The target was an ester cyclase from Actinomycetes.

Target sequence: MTDDHAVEQANAEITRRWFTGGWTTDPDMADDVFSPQFRTNGLLVGVRGPLETVRRRLAAFPDLETEIEDLISAADKVVVRVRWTGTQTGDYSGVPAGGKRVEVRVMSIWRFAEGKVVDNWTIQDQFSLLQQTGYLSQDLTTAQGRRYAAAD

Starting minibinder sequence: SDDDDDEMEKELLELFEEYGDSDPEEVVKKFLEKFGGPEGRDVLKKAAKKNPDLRILLIVADQFLA

Computed backbone of the complex, before any changes:
């Protein structure tokens, strides 16, 4: 029988190792971290899902850095507040590279079962990402300044 | 040729016509549930490259898969 605090600490350590980039030197760690039945936001993606997500990010932002801003491990869940940064030199989500530096925040709830992540509920601040890349027009600010002459 | 990607892209366009204006997240969810996250995303990327109107789906997919 495992002490509940020991399980919570083990889950936290797995989470830290993933977000601090352990996958870059040991991509096989994904098989140890994630269940083959792993779901993100309810979608079955398996072990390959998280790897493809971080690889897409790294391919578009080769200077990618990730920081855990907060981590709470309780019961079978780890909640993380994460910030990642990078300079966009590759296309990302169909957005052409504009060389802009971004700072993006993500909040995730990971649910563990038997030492592996089985669920992830996650929200990335995609709106801010798109503004920082220049893809989402700053027309919100410009539209406020476009005055009434565009009417109409 | 008989391209599985073309059939998946057709279904993507049908979902987009039905839900895309009001609920692009539903389009992405239904599409990826049917065809798989990684495999479906490959089709989304190809489709968005050919049709800029579909780029929103790739953006939503990458948020959903983040």
């Amino acid at each position: 029988m495992t002490d509940d605090h020991a399980v919570e600490q083990a889950n936290a350590e797995i989470t830290r190792r993933w977000f601090t980039g352990g996958w870059t030197t040991d991509p096989d760690m994904a098989d140890d971290v994630f269940s083959p039945q792993f779901r993100t936001n309810g979608l079955l993606v398996g072990v390959r899902g998280p790897l493809e997500t971080v690889r897409r990010r790294l391919a578009a932002f080769p200077d990618l850095e990730t920081e855990i801003e907060d981590l709470i491990s309780a019961a079978d869940k780890v909640v993380v507040r994460v910030r990642w940064t990078g300079t966009q030199t590759g296309d990302y989500s169909g957005v052409p590279a504009g060389g802009k530096r971004v700072e993006v925040r993500v909040m995730s709830i990971w649910r563990f079962a038997e030492g592996k992540v089985v669920d992830n509920w996650t929200i990335q601040d995609q709106f801010s990402l798109l503004q920082q890349t220049g893809y989402l027009s700053q027309d919100l600010t410009t539209a406020q300044g476009r005055r009434y002459a565009a009417a109409d | 040729s008989d391209d599985d990607d073309d059939e998946m892209e057709k279904e993507l366009l049908e979902l987009f016509e039905e839900y895309g204006d009001s609920d692009p997240e539903e389009v992405v969810k239904k599409f990826l549930e049917k065809f798989g996250g990684p495999e479906g995303r490959d089709v989304l990327k190809k489709a968005a490259k050919k049709n800029p109107d579909l780029r929103i789906l790739l953006i939503v997919a990458d948020q959903f898969l983040a």

All structures and binding outcomes described here were predicted by computation, and none was measured.

## Step 1: P38S, R55E, L58Y, I59T

Together, P38S, R55E, L58Y and I59T greatly reduced predicted binding. In the starting binder, R55 had hydrogen-bonded to the backbone of target G94, while I59 lay against target Q126, L130 and Y135. The variant could not be placed reliably, so damage to this patch was only a plausible explanation. The starting design was retained.

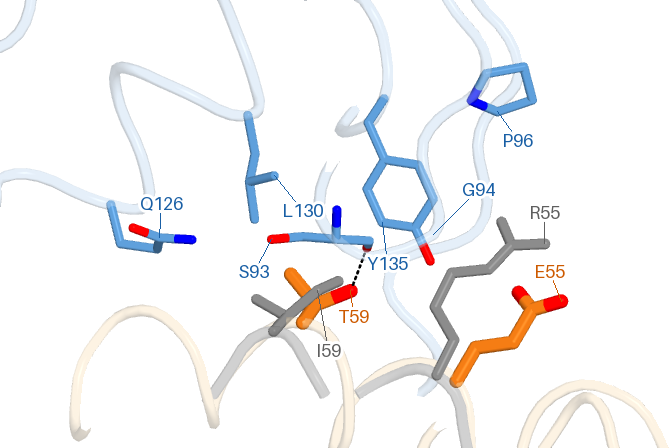
I59T and R55E, with old side chains in gray, new ones in orange, and target residues including G94, Q126, L130 and Y135 in blue. Only one of the repeated predictions is pictured each time, with dashes for its possible hydrogen bonds; a bond that most other predictions lack is treated as absent in the text.

## Step 2: K45E

K45E improved predicted binding and was carried forward. Neither side chain at this helix 3 position made a persistent target contact, so direct contacts did not explain the gain. The charge reversal may have suited the target's basic R48, R56 and R57 at longer range.

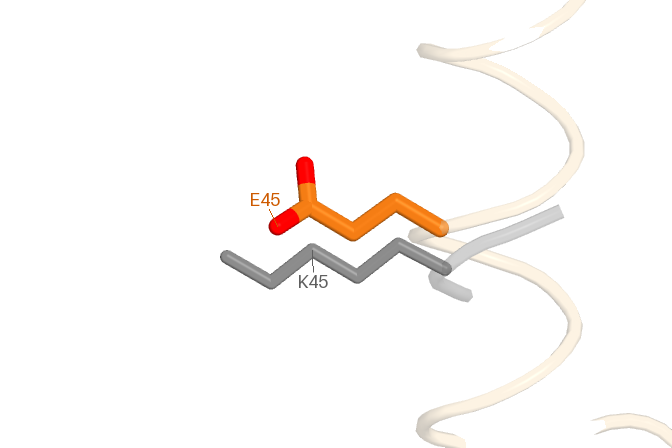
K45E, with no target residue near enough to be drawn.

## Step 3: D62W, L65E

With D62W and L65E, predicted affinity fell far below that of the best design so far. Tryptophan reached target Y92 and L129 but could not reproduce the salt bridge from D62 to target R56. Although E65 paired with target R57, the binder shifted, and the new contacts apparently did not compensate.

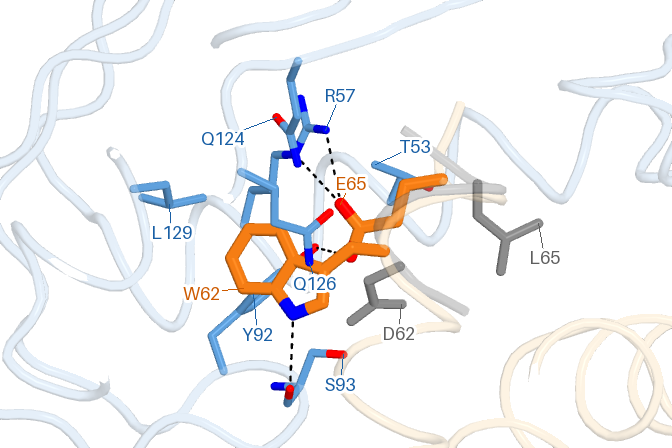
D62W and L65E among target T53, R57, Y92, S93 and L129.

## Step 4: E39F, D42E, R55W, L58Y

E39F, D42E, R55W and L58Y were predicted to destabilize the complex severely. W55 still rested on target G94 and Y135 but lacked arginine's hydrogen bond to the G94 backbone. The salt bridge from binder position 42 to target R48 also disappeared, as did the bond from the I59 backbone to target Q126.

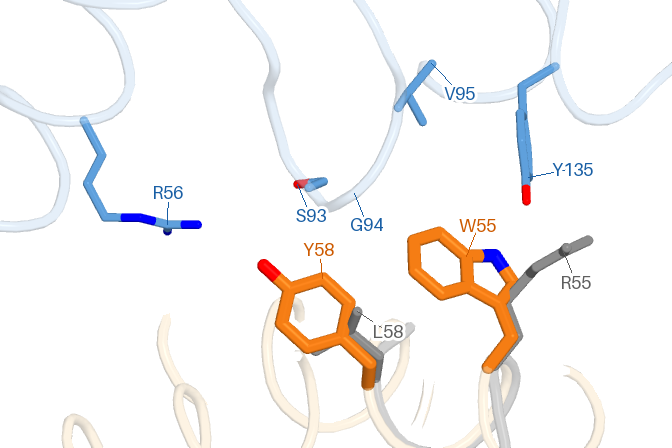
R55W and L58Y near target S93, G94 and Y135, with the old binder superimposed on the new pose.

## Step 5: R55L, Q63Y

Predicted binding was reduced by R55L and Q63Y. L55 stayed against target G94 and Y135, and Y63 against target Q126, but hydrogen bonds to the target backbone at G94 and Q124 were lost. Packing alone may have been a poor replacement.

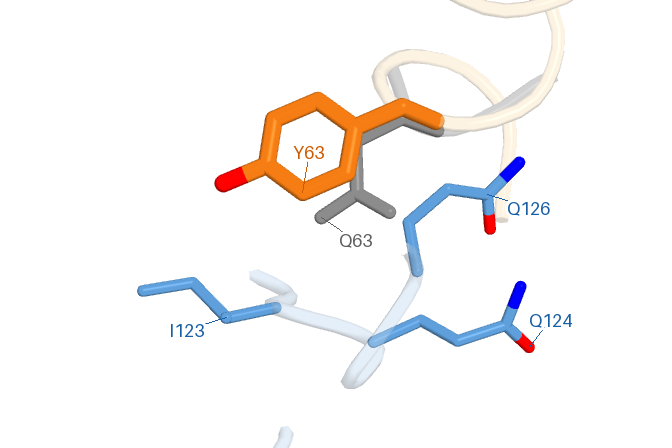
Q63Y beside target I123, Q124 and Q126.

## Step 6: D42L, L58Q

The pair D42L and L58Q lowered predicted affinity. Uncharged L42 gave up the salt bridge to target R48, while Q58 remained on target S93 with a more polar side chain. Either substitution could have been responsible.

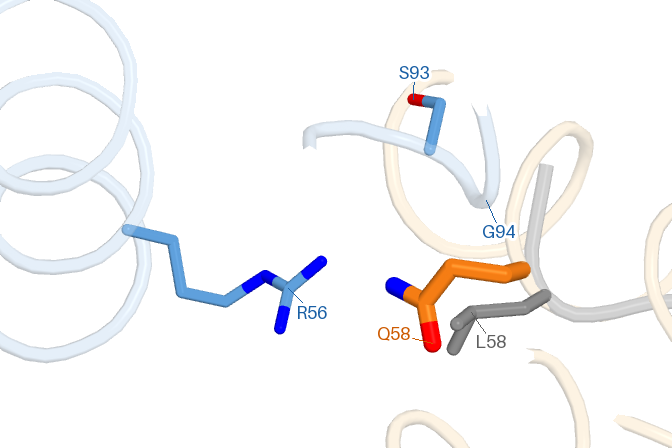
L58Q with target R56, S93 and G94.

## Step 7: R55Q, D62R

Predicted affinity fell sharply with R55Q and D62R, and no dependable binding arrangement emerged. Arginine replaced the acid that had paired with target R56, probably turning attraction into repulsion. Glutamine may also have weakened the binder's hold on target G94 and Y135.

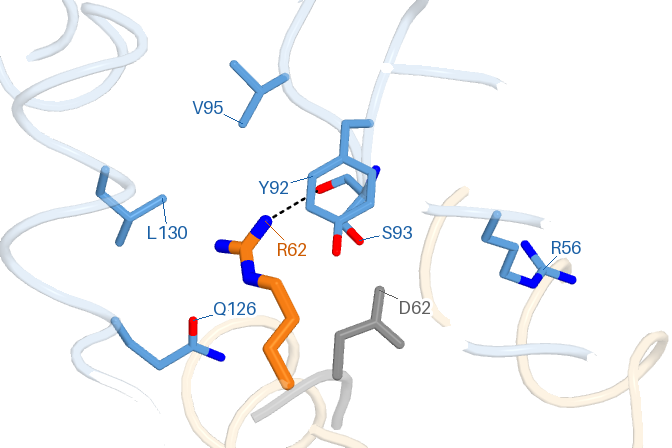
D62R with target residues including R56, Y92 and S93.

## Step 8: R41K, R55M, I59V, L65Q

Combining R41K, R55M, I59V and L65Q greatly reduced predicted binding. M55 lost contact with target G94, and the smaller V59 no longer reached target Y135 or hydrogen-bonded to target Q126. The binder moved, and new bonds from Q65 to target T40 and Q124 seemingly failed to offset these losses.

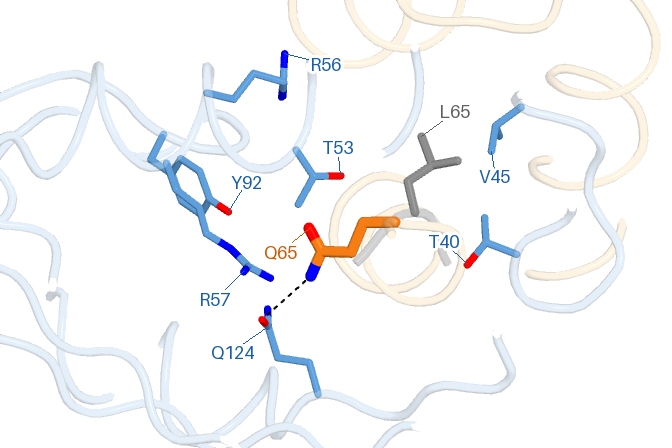
L65Q amid target T40, T53, R57 and Q124.

## Step 9: R41F, D42M, F64V, A66Q

R41F, D42M, F64V and A66Q left predicted binding essentially unchanged and were not retained. V64 preserved the main-chain bond to target N41, while Q66 gained hydrogen bonds to target R57 and N120. The salt bridge to target R48 and the bond from binder R55 to target G94 were lost, so both appeared either dispensable or compensated here.

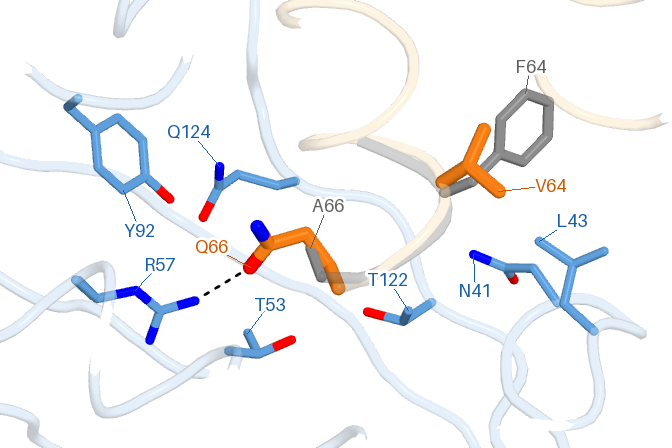
A66Q and F64V near target N41, L43, R57 and Q124.

## Step 10: R41M, I59Q, D62N, Q63E

A large fall in predicted affinity followed R41M, I59Q, D62N and Q63E. Neutral N62 kept the hydrogen bond to target S93 but not the salt bridge to R56. Q59 exchanged some packing for polar contacts, and E63 only grazed the target. The individual costs could not be separated.

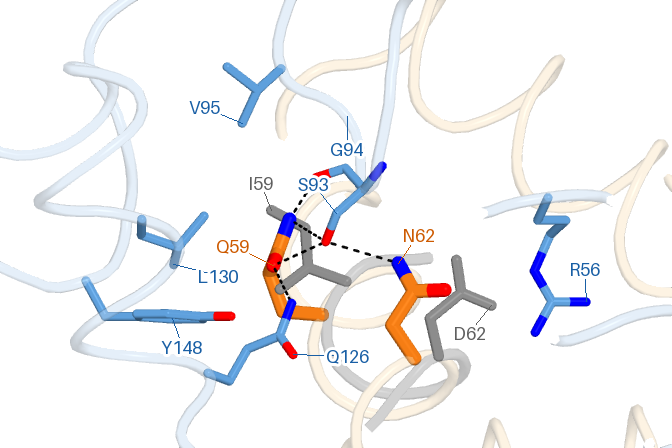
I59Q and D62N with target R56, S93, Q126 and L130.

## Step 11: L58Y, F64L

L58Y with F64L was predicted to destabilize the complex strongly. L64 maintained contact with target N41 and L43. Y58 formed a hydrogen bond to target R56, which lost its salt bridge to binder D62 and paired with binder D42 and E45 instead. The tyrosine may thus have diverted R56 from a more useful partner.

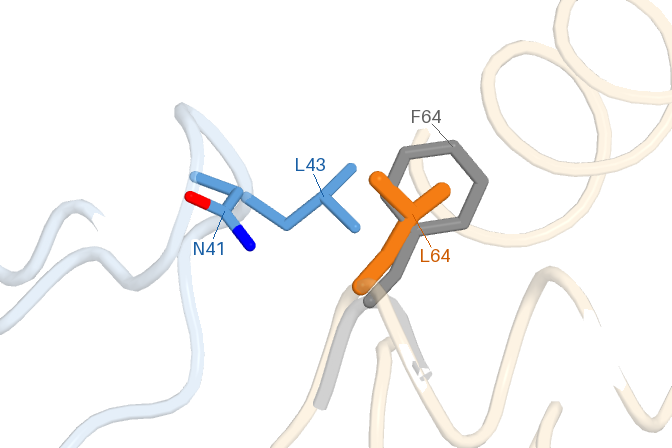
F64L beside target N41 and L43.

## Step 12: E33M, P38L, D42S, F64K

Predicted binding stayed about level with E33M, P38L, D42S and F64K, and the set was dropped. M33 and L38 packed much as their predecessors had, and K64 retained the main-chain bond to target N41. S42 gave up the salt bridge to target R48, again suggesting that this pairing was not essential.

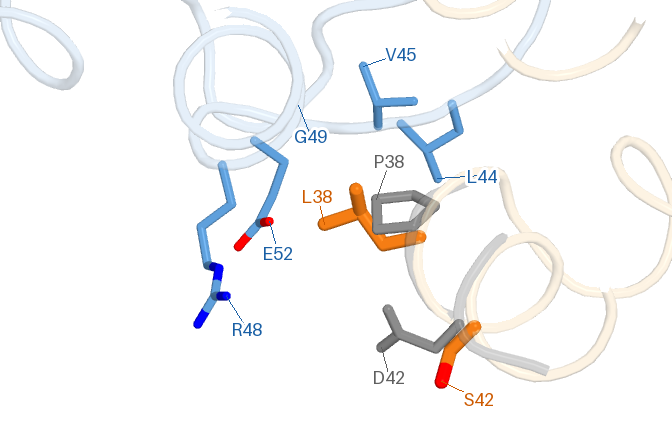
P38L and D42S near target V45, R48 and E52.

## Step 13: D62L

On its own, D62L greatly reduced predicted binding. Leucine lay against target Y92, S93 and Q126 but could form neither the salt bridge to R56 nor the hydrogen bond to S93. Binder D42 and E45 took over R56 without rescuing the design, implying that a carboxylate was needed specifically at position 62.

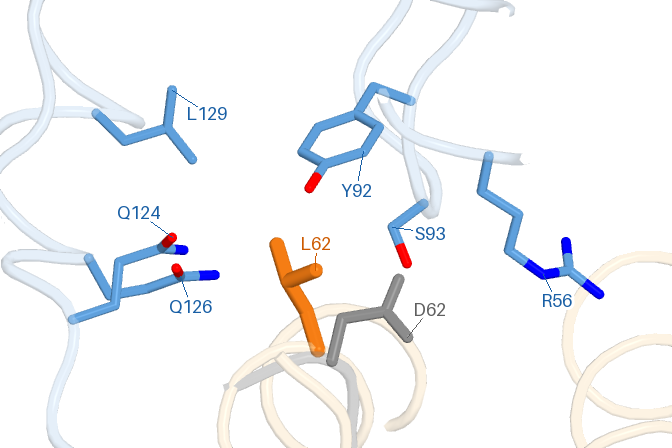
D62L among target R56, Y92, S93 and Q126.

## Step 14: A66S

A66S made little difference to predicted affinity. The terminal alanine had only brushed the target, and serine's closer contact with target Q124 brought no evident benefit. The best design so far still carried K45E alone.

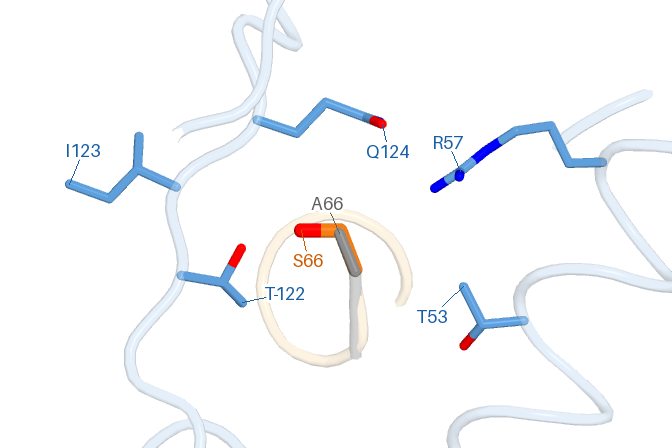
A66S near target T53, R57, T122 and Q124.

## Step 15: K29H, P38H, F64L, A66S

Predicted affinity rose with K29H, P38H, F64L and A66S, and all four were carried forward. Whereas K29 had made no lasting contact, H29 hydrogen-bonded to the backbone of target N41 and leaned on target L43. H38 bonded to the backbone of target V45, and the S66 main chain to target T40 and N120. The histidines were plausible contributors, since A66S alone had been neutral, but neither was tested separately.

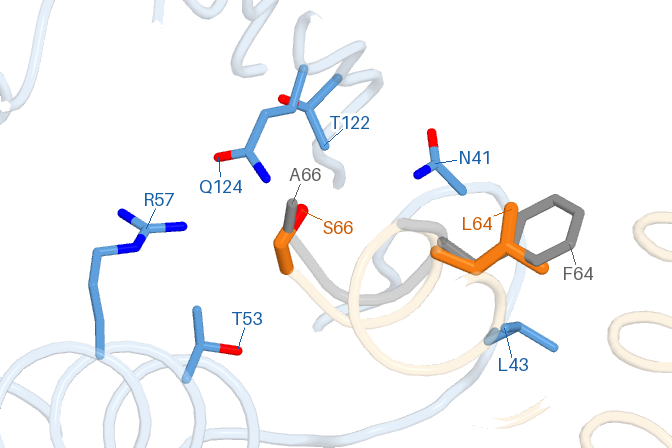
A66S and F64L with target N41, L43, T122 and Q124.

## Step 16: E33A, L58I, D62E, L65A

Relative to the new best design so far, E33A, L58I, D62E and L65A sharply reduced predicted binding. E62 preserved the bonds to target R56 and S93, and the other substituted positions also kept their contacts, leaving no clear local explanation. The longer acid may have displaced the binder slightly, since hydrogen bonds from H38 to target V45 and from S66 to target T40 disappeared.

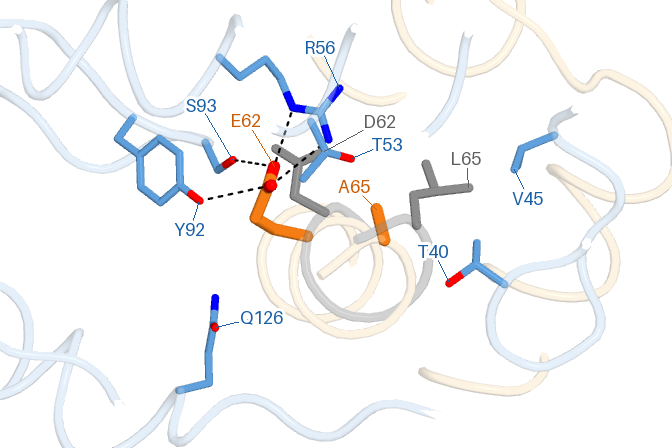
D62E and L65A among target T53, R56, Y92 and S93.

## Step 17: F16R, G37A

F16R and G37A were predicted to stabilize the complex and were retained. Position 16 made no sustained target contact before or after, and A37, like glycine, only skimmed target L44 and V45. Apart from new packing of binder L65 against target L43, the contacts explained little. Alanine may have steadied helix 3, although its effect was not isolated.

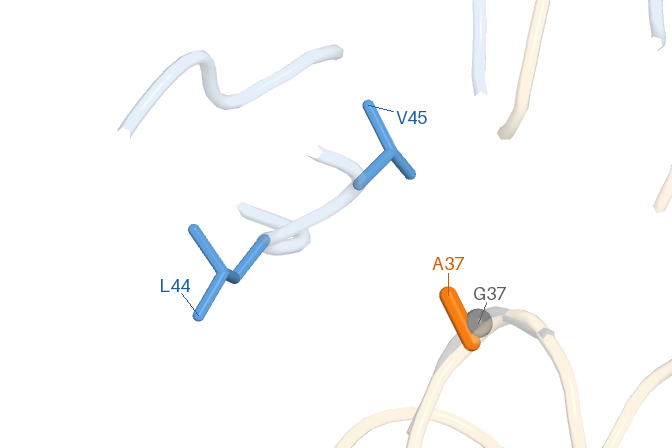
G37A beside target L44 and V45.

## Final design and target preferences

The design from step 17 was the best overall. It carried F16R, K29H, G37A, P38H, K45E, F64L and A66S, its interface was modelled with confidence, and its predicted binding was greatly improved over the start.

Final sequence: SDDDDDEMEKELLELREEYGDSDPEEVVHKFLEKFGAHEGRDVLEKAAKKNPDLRILLIVADQLLS

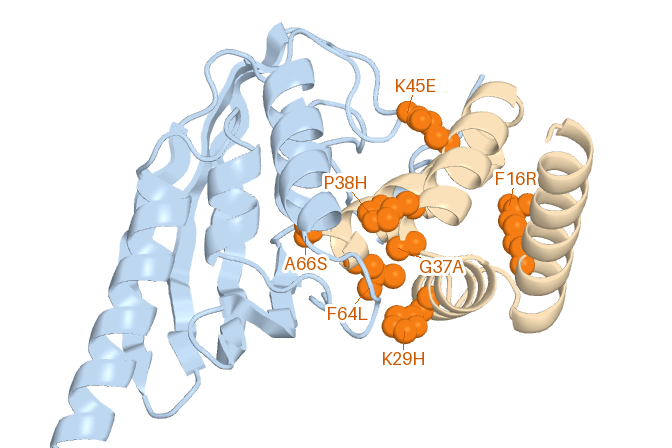
The whole final complex, with the target in pale blue, the binder in pale orange and side chains differing from the start as orange spheres.

The predictions favored an interface carried by binder helix 4, most clearly by an aspartate at position 62 engaging target R56 and S93. Every design that replaced it fared far worse, even with glutamate, although only leucine was tested alone. They also favored arginine at 55 against target G94 and Y135, leucine at 58 on target S93, and isoleucine at 59 against target Q126, L130 and Y135. Support for these three came only from combined substitutions.

Around this core, the favored design bonded to the target backbone through histidines at 29 and 38, and carried an acid at 45 and alanine at 37. Binder positions 64 to 66 hydrogen-bonded through their main chain, and 64 and 66 accepted varied side chains. The predictions argued against removing or reversing the charge at 62, replacing R55, placing tyrosine at 58, or making 59 smaller or polar.